Antibody Fv design against an Enterococcus transcriptional regulator

The target is a transcriptional regulator from Enterococcus, possibly a single domain of it.

Target sequence: MGSSNQSQLSSEQYLIAFMERMNRKELSFEDCLFLFKKEEERKTFYSQMNDFSLLRRIDRPIGGKNKIYFVLRKK

Starting Fv, numbered sequentially along each chain: VH: DVKLVESGGGLVKLGGSLKLSCAASGFTLSDYENSWVRQTPEKRLELVATIFGDNNLTYHPDTMKGRFTISRDNAKNTLYLQMSSLKSEDTALYYCARFPTPKNPDSDYWGQGTTLTVSS VL: DVVMTQTPLSLPVSLGDPASISCRSSQSRLEDGGFAEFHWYLQKPGQSPKLLIYKVSNRASGVPDKFSGSGSGTDFTLKISRVEAEDQGVYFCSQYYVVRLTFGGGTKLEIK

Co-folded model of the target and the binder:
Amino acid sequence: MGSSNQSQLSSEQYLIAFMERMNRKELSFEDCLFLFKKEEERKTFYSQMNDFSLLRRIDRPIGGKNKIYFVLRKK
Amino acid sequence: DVKLVESGGGLVKLGGSLKLSCAASGFTLSDYENSWVRQTPEKRLELVATIFGDNNLTYHPDTMKGRFTISRDNAKNTLYLQMSSLKSEDTALYYCARFPTPKNPDSDYWGQGTTLTVSS
Amino acid sequence: DVVMTQTPLSLPVSLGDPASISCRSSQSRLEDGGFAEFHWYLQKPGQSPKLLIYKVSNRASGVPDKFSGSGSGTDFTLKISRVEAEDQGVYFCSQYYVVRLTFGGGTKLEIK
């Protein structure tokens, strides 16, 4: 096994670990901002969020506003 | 009854390798997150690695520097810890454990531990 | 990463007296939507650790009501109203935040 950055989970991996631990089927965008409080964490999240391979973005019109959510992709 | 039993500990030379096992009964390992935690001679507890149930994601703290790898054999319901490049500070009692989660907040399970001693 | 600092490290107590153990985290990650979990564990002599208090203040099954936990933010306290011989051991605080599990250094409680 080569050198490891296992403590440096991607934003997606971190969210998936959180979802499993908390038994969550989805995360709101606000949940993600709560989890990524530091500016550098948020910057990384923003740069990756539209390119997730295991999570899928869902937009919902709630109360006349567009709310962003993330769910696990099927399979 | 939930039970975790560690094995495979022993005396190993500096730089050596060893694989620990944890046999689980009373639950299916892949339904839960499971961890290895070590207790140093000074009695400090340190997380070594975690494997998650649904996605097989693994986590190792930076202090382990990629020398340790957690894995799971679902057919045997057994958790493993592969250790390499062992140092004297790795001398400890190694537990496998299932910690409380929000879904199961009032329960934890620990094995009896297995001792690793790293000698010069 | 979070550092959990327990005080005191050694706590000799007369039989029947109250005891108090403090734990301070270096970062306030608790109470944010319930995302962090703060627990206390007791390791009795010759035994594995065992959950004592979960989520700051809730007693685990079988734990007598002489044990109480409190705190918020970075400061947490475990209290024992009347210490008995069976309460001897090492008490650990812990914080679990997503993938990170951190333990305090431990407080050894013993009857003097």

All structures and binding effects here are computational predictions; none was measured.

The first candidate, light-chain F35Y/R100F, has increased predicted affinity relative to the starting design. In CDR-L3, R100 has no steady contact, whereas F100 meets target Y14. In CDR-L1, Y35 keeps target F18 and F34 but gives up L35, and elsewhere heavy-chain N55 loses its hold on target I16 and E20. The new aromatic contact plausibly drives the gain, though neither mutation is tested alone. Both carry forward as the running best.

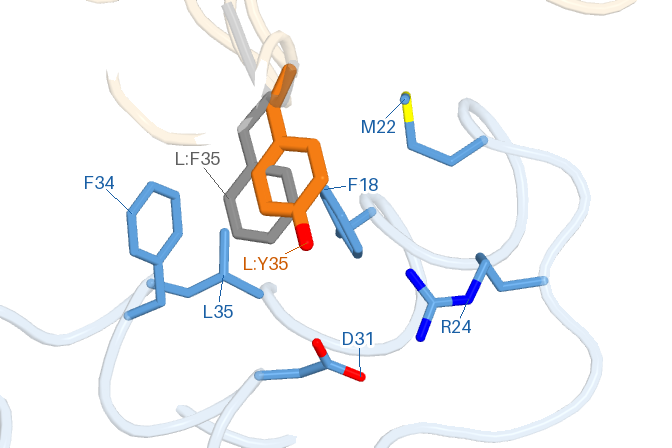
Light-chain F35Y with target F18, M22, R24, D31, F34 and L35; close-ups show the old side chain in gray, the new in orange and target residues in blue. Dashes in these pictures mark polar contacts in a single prediction; the description keeps to bonds found in a majority of the models.

For heavy-chain Y59Q with light-chain Y96I, the predicted result is a large loss relative to the running best. Beforehand, Y59 in CDR-H2 rests against target L9, and Y96 in CDR-L3 against target R21. Both rings are removed, and the variant cannot be placed reliably, so there are no new contacts to interpret.

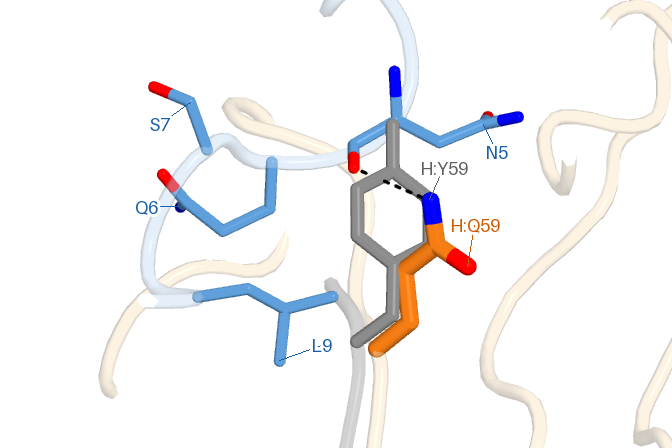
Heavy-chain Y59Q with target N5, Q6, S7 and L9.

Heavy-chain N55G with light-chain Y96E is expected to make the Fv bind much worse. N55 in CDR-H2 only grazes target I16, while Y96 lies against target R21. Glutamate might seem a natural partner for arginine, but no dependable binding mode emerges to support that pairing.

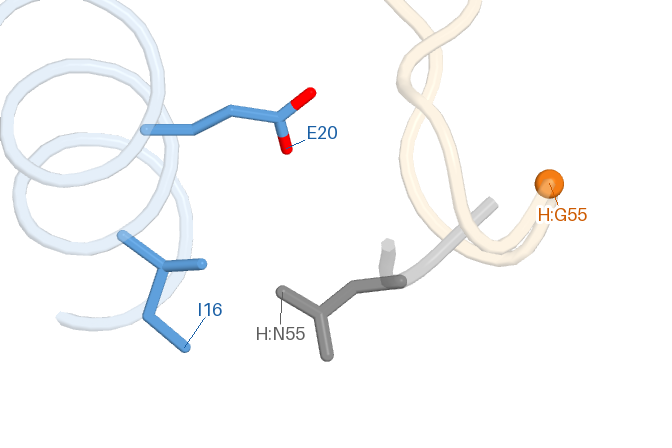
Heavy-chain N55G, overlaid on the earlier design's pose, with target I16 and E20.

Next to the running best, heavy-chain D54T with light-chain Y96G is modelled to bind far worse. D54 in CDR-H2 makes a backbone hydrogen bond with target E20 but also puts a negative charge beside it. Threonine removes that charge, while glycine strips away the ring against target R21. The pose is again uncertain. Replacing Y96 is the common thread in these losses, although each includes another mutation.

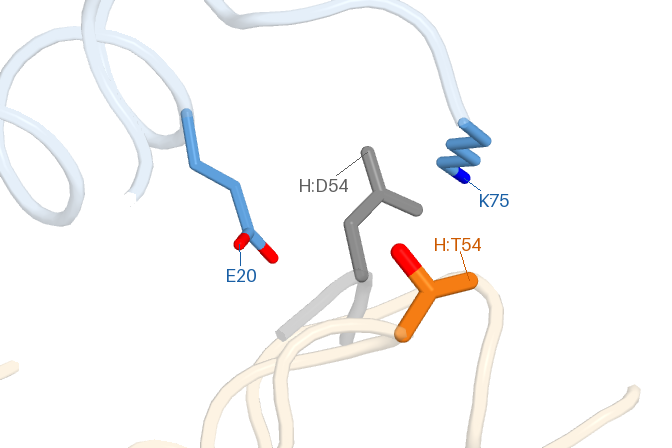
Heavy-chain D54T, overlaid on the earlier design's pose, with target E20 and K75.

Light-chain Y35D looks like a large step backward in the predictions. Y35 covers target F18 and F34, and with aspartate there the complex has no trustworthy pose. A short, charged side chain is probably a poor substitute on this hydrophobic patch.

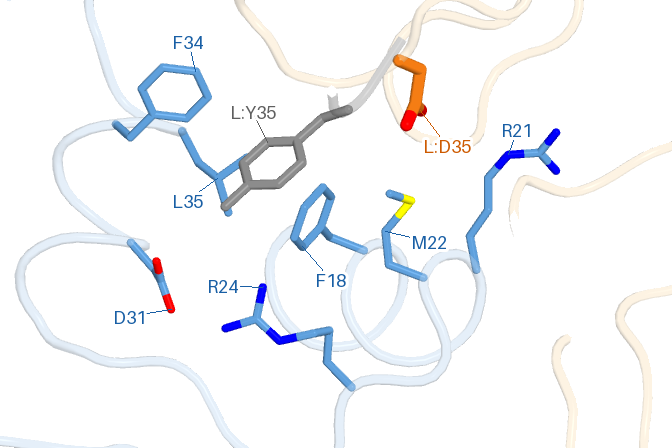
Light-chain Y35D with target F18, R21, M22, R24, D31, F34 and L35.

With heavy-chain P102A and light-chain D32N, computed affinity increases over the running best. In CDR-H3, A102 retains proline's contact with target M22 and forms a backbone-to-backbone hydrogen bond with R21, plausibly because alanine has the amide hydrogen that proline lacks. In CDR-L1, N32 keeps target F34 but lets go of K37. Heavy-chain E33 also gains a backbone hydrogen bond with target E20, and heavy-chain N55 reaches target L54. The pair carries forward, with the credit undivided.

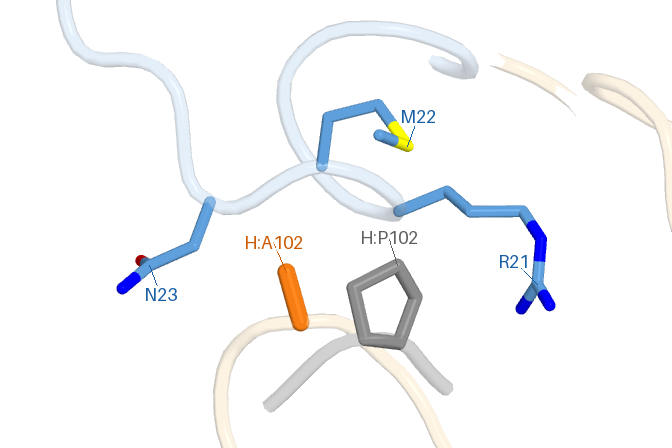
Heavy-chain P102A with target R21, M22 and N23.

For light-chain Y96I alone, the prediction is a loss relative to the running best. Isoleucine still touches target R21, but that arginine loses its salt bridge with light-chain E37 and its hydrogen bond to the backbone of heavy-chain P100. The tyrosine ring seems to position R21 for its other partners, which would also fit the earlier glutamate and glycine results.

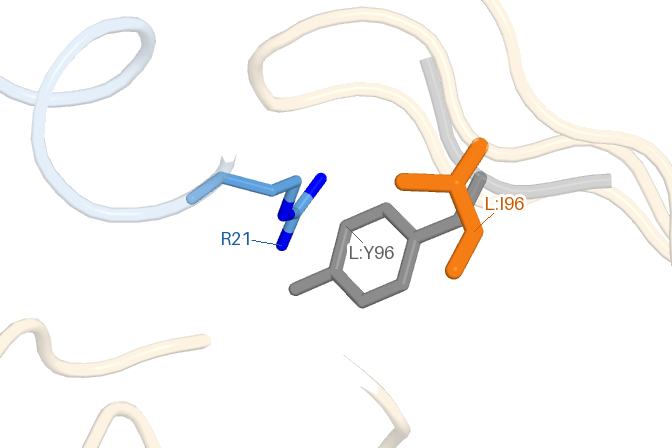
Light-chain Y96I with target R21.

Heavy-chain D54I/L57F is predicted to make the Fv bind better. I54 keeps the backbone hydrogen bond with target E20, sheds the like charge and nestles against target I16, E20 and L72. Also in CDR-H2, F57 extends leucine's contacts with target Q13 and I16 to include L9 and A17. Less repulsion and wider hydrophobic coverage could both contribute. Both mutations join the running best.

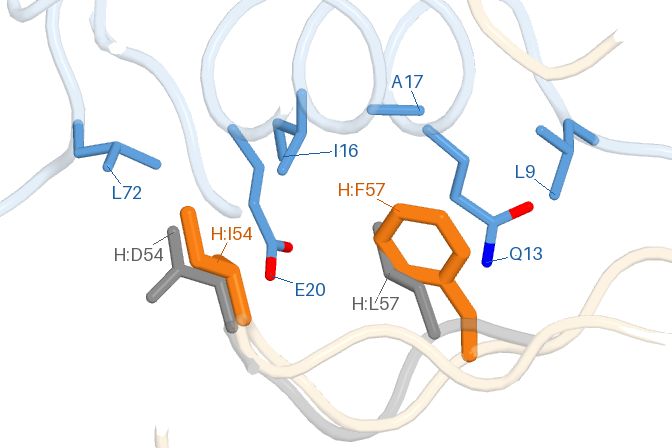
Heavy-chain D54I/L57F with target L9, Q13, I16, A17, E20 and L72.

Next to the running best, heavy-chain Y32D/Y59R is expected to bind worse. Y32 in CDR-H1 has no steady contact, but D32 places a negative charge near target E20. R59 trades tyrosine's slight touch on target Q8 for contact with L9, and light-chain V99 gains target Y14. Repulsion from E20 may outweigh these additions, though the mutations are not separated.

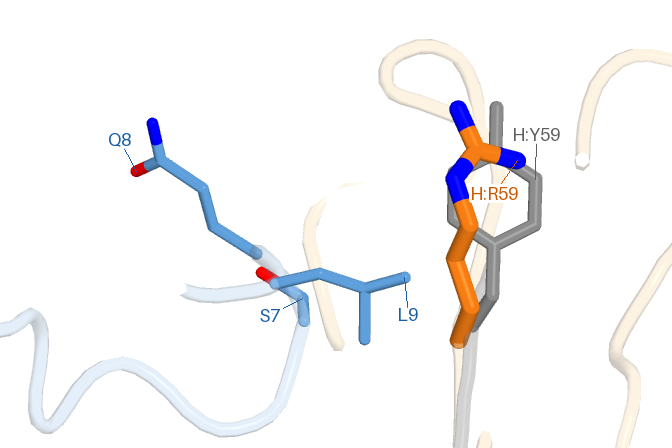
Heavy-chain Y59R with target S7, Q8 and L9.

Heavy-chain G53R looks like an improvement in predicted binding. The CDR-H2 glycine hardly reaches target E20, whereas arginine forms a salt bridge with it. As the only mutation, it gives the clearest evidence that E20 favors a positive neighbor, and it carries forward.

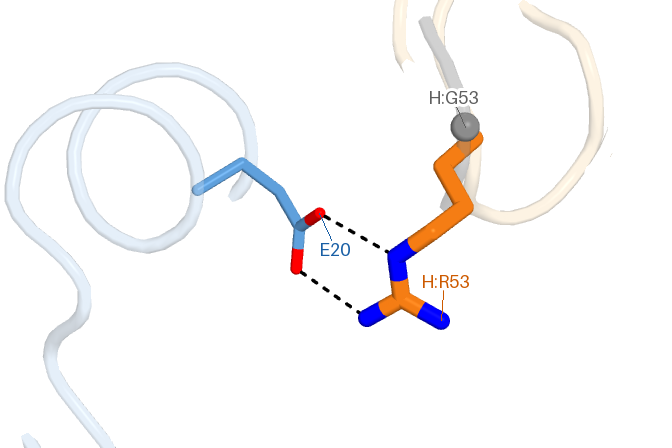
Heavy-chain G53R with target E20.

Heavy-chain N55G with light-chain E31Q has computed affinity about level with the running best. G55 retains only a trace of asparagine's contact with target L54, and Q31 in CDR-L1 loses glutamate's faint contacts with target F34 and K37. These contacts appear to matter little, which also points toward light-chain Y96E as the cause of the earlier loss involving N55G. Neither mutation is kept.

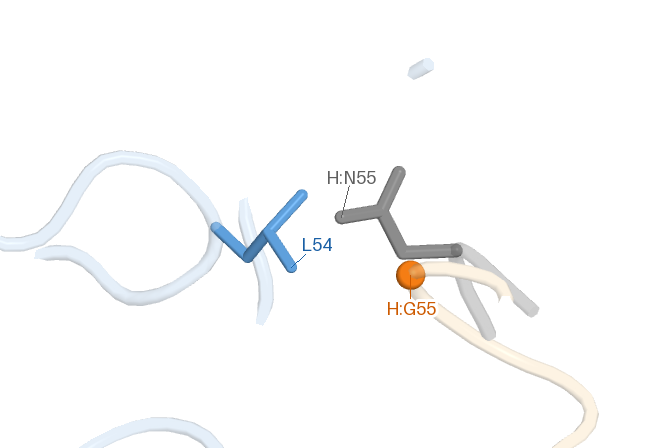
Heavy-chain N55G with target L54.

For light-chain Y35D/Y97R, the modelled result is a loss relative to the running best. Y35 now spans target F18, M22 and F34, of which aspartate keeps only F34. R97 in CDR-L3 gives up tyrosine's glancing contacts with target Y14, F34, L35 and K37, and light-chain E37 fits less closely against target R21. Uncovering the hydrophobic patch is a likely cause, consistent with Y35D alone.

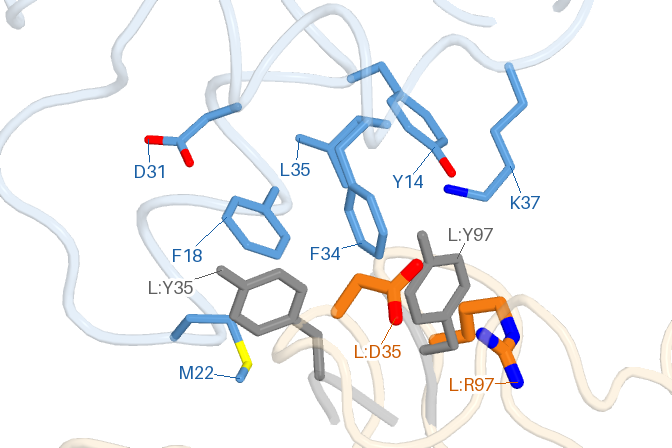
Light-chain Y35D/Y97R with target Y14, F18, M22, D31, F34, L35 and K37.

Heavy-chain T101I with light-chain V98L is predicted to make binding much worse. I101 in CDR-H3 presses against target R21, which threonine only brushes. L98 in CDR-L3 keeps target Y14 and the backbone hydrogen bond with R21, but exchanges A17 and F18 for L35. Although contacts appear elsewhere, R21 loses its bonds with heavy-chain P100 and light-chain E37. Extra bulk from either mutation may disturb the arginine's seat.

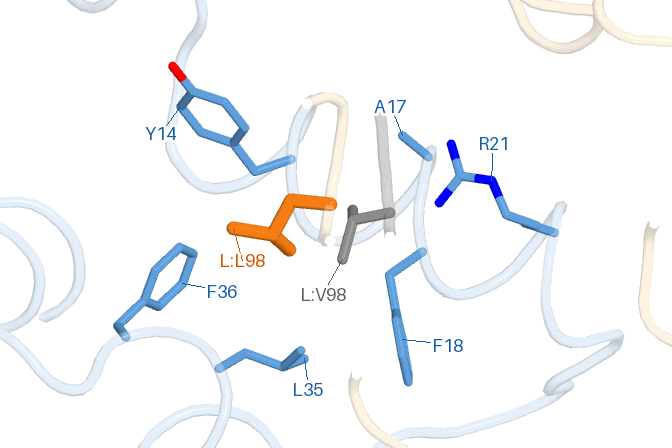
Light-chain V98L with target Y14, A17, F18, R21, L35 and F36.

Next to the running best, heavy-chain F52L is expected to bind far worse. Locally little seems lost: the CDR-H2 leucine keeps target A17 and adds E20, while heavy-chain R53 and D62 gain contacts. However, heavy-chain F57 leaves target A17, and both heavy-chain A102 and light-chain V98 lose their backbone hydrogen bonds with target R21. The ring may brace the surrounding loops.

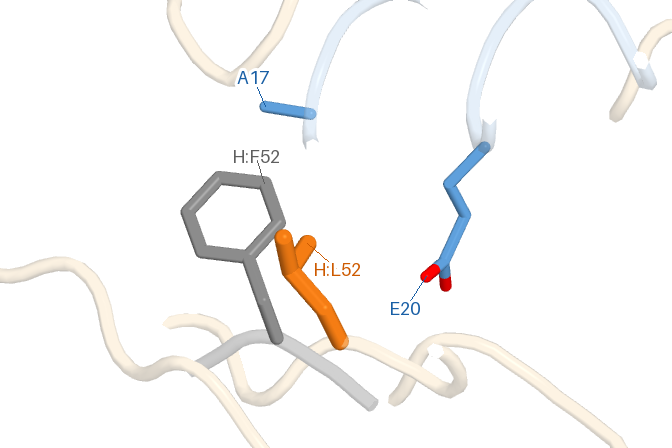
Heavy-chain F52L with target A17 and E20.

Light-chain Y35E/V99W looks like a major setback for predicted binding. E35 only skims target M22, abandoning F18 and F34. W99 in CDR-L3 settles against target Y14, where valine lightly touches L9, Y14 and A17. The pose shifts: heavy-chain E33 gains contact with target R21, but light-chain Y96 loses its hydrogen bond to it, light-chain E37 loosens, and heavy-chain F57 leaves target A17. The acid at position 35 is a plausible cause, though tryptophan's bulk may contribute.

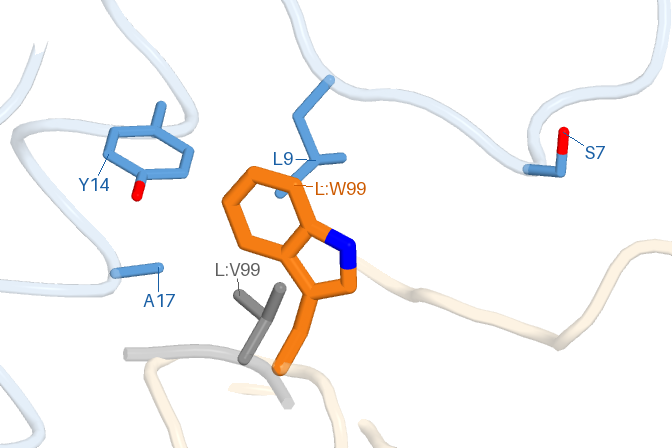
Light-chain V99W with target S7, L9, Y14 and A17.

Light-chain F100Y has predicted affinity roughly matching the running best. Either ring lies against target Y14, and the hydroxyl adds no evident interaction. Phenylalanine stays.

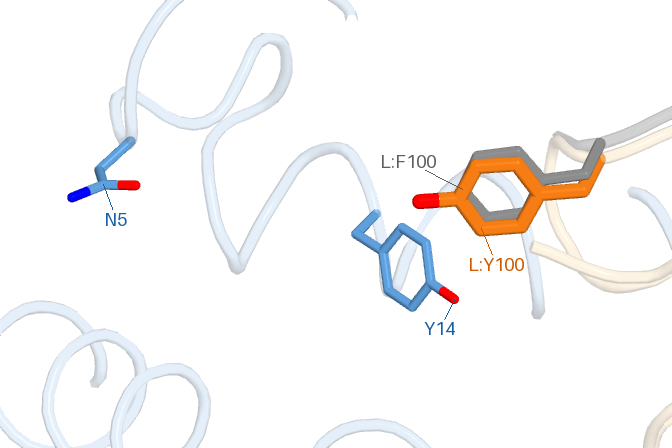
Light-chain F100Y with target N5 and Y14.

The best design overall combines heavy-chain G53R/D54I/L57F/P102A with light-chain D32N/F35Y/R100F. It is predicted to bind far better than the start, with a confidently modelled interface.

Final sequence: VH: DVKLVESGGGLVKLGGSLKLSCAASGFTLSDYENSWVRQTPEKRLELVATIFRINNFTYHPDTMKGRFTISRDNAKNTLYLQMSSLKSEDTALYYCARFPTAKNPDSDYWGQGTTLTVSS VL: DVVMTQTPLSLPVSLGDPASISCRSSQSRLENGGYAEFHWYLQKPGQSPKLLIYKVSNRASGVPDKFSGSGSGTDFTLKISRVEAEDQGVYFCSQYYVVFLTFGGGTKLEIK

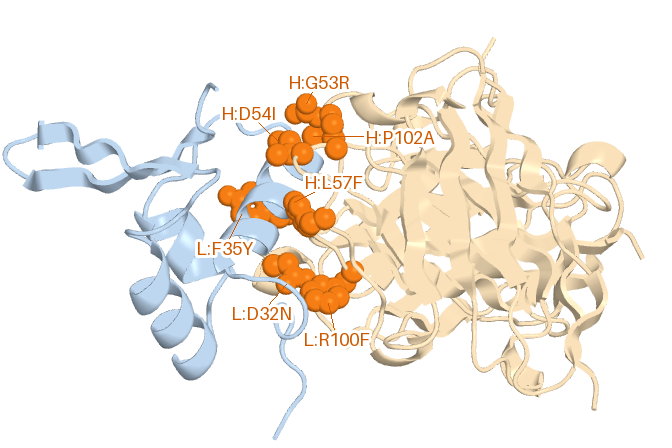
The final complex, with the target in pale blue, the binder in pale orange and side chains that differ from the start as orange spheres.

The predictions favor a binder built around target R21. It takes salt bridges from heavy-chain E33 and light-chain E37, a ring and hydrogen bond from light-chain Y96, and backbone hydrogen bonds from heavy-chain P100 and A102 and light-chain V98. Target E20 favors a positive partner, supplied by heavy-chain R53.

Around this polar center, the predictions favor hydrophobic cover: heavy-chain I54 and F57 over target L9, I16, A17 and L72, an aromatic at light-chain 35 over target F18, M22 and F34, and phenylalanine or tyrosine at light-chain 100 against target Y14. Heavy-chain F52 and light-chain Y96 are best kept, while heavy-chain 55 and light-chain 31 appear tolerant.

They disfavor acids near target E20 or at light-chain 35, and probably extra bulk beside target R21. New contacts do not appear to compensate for disturbing that arginine's partners.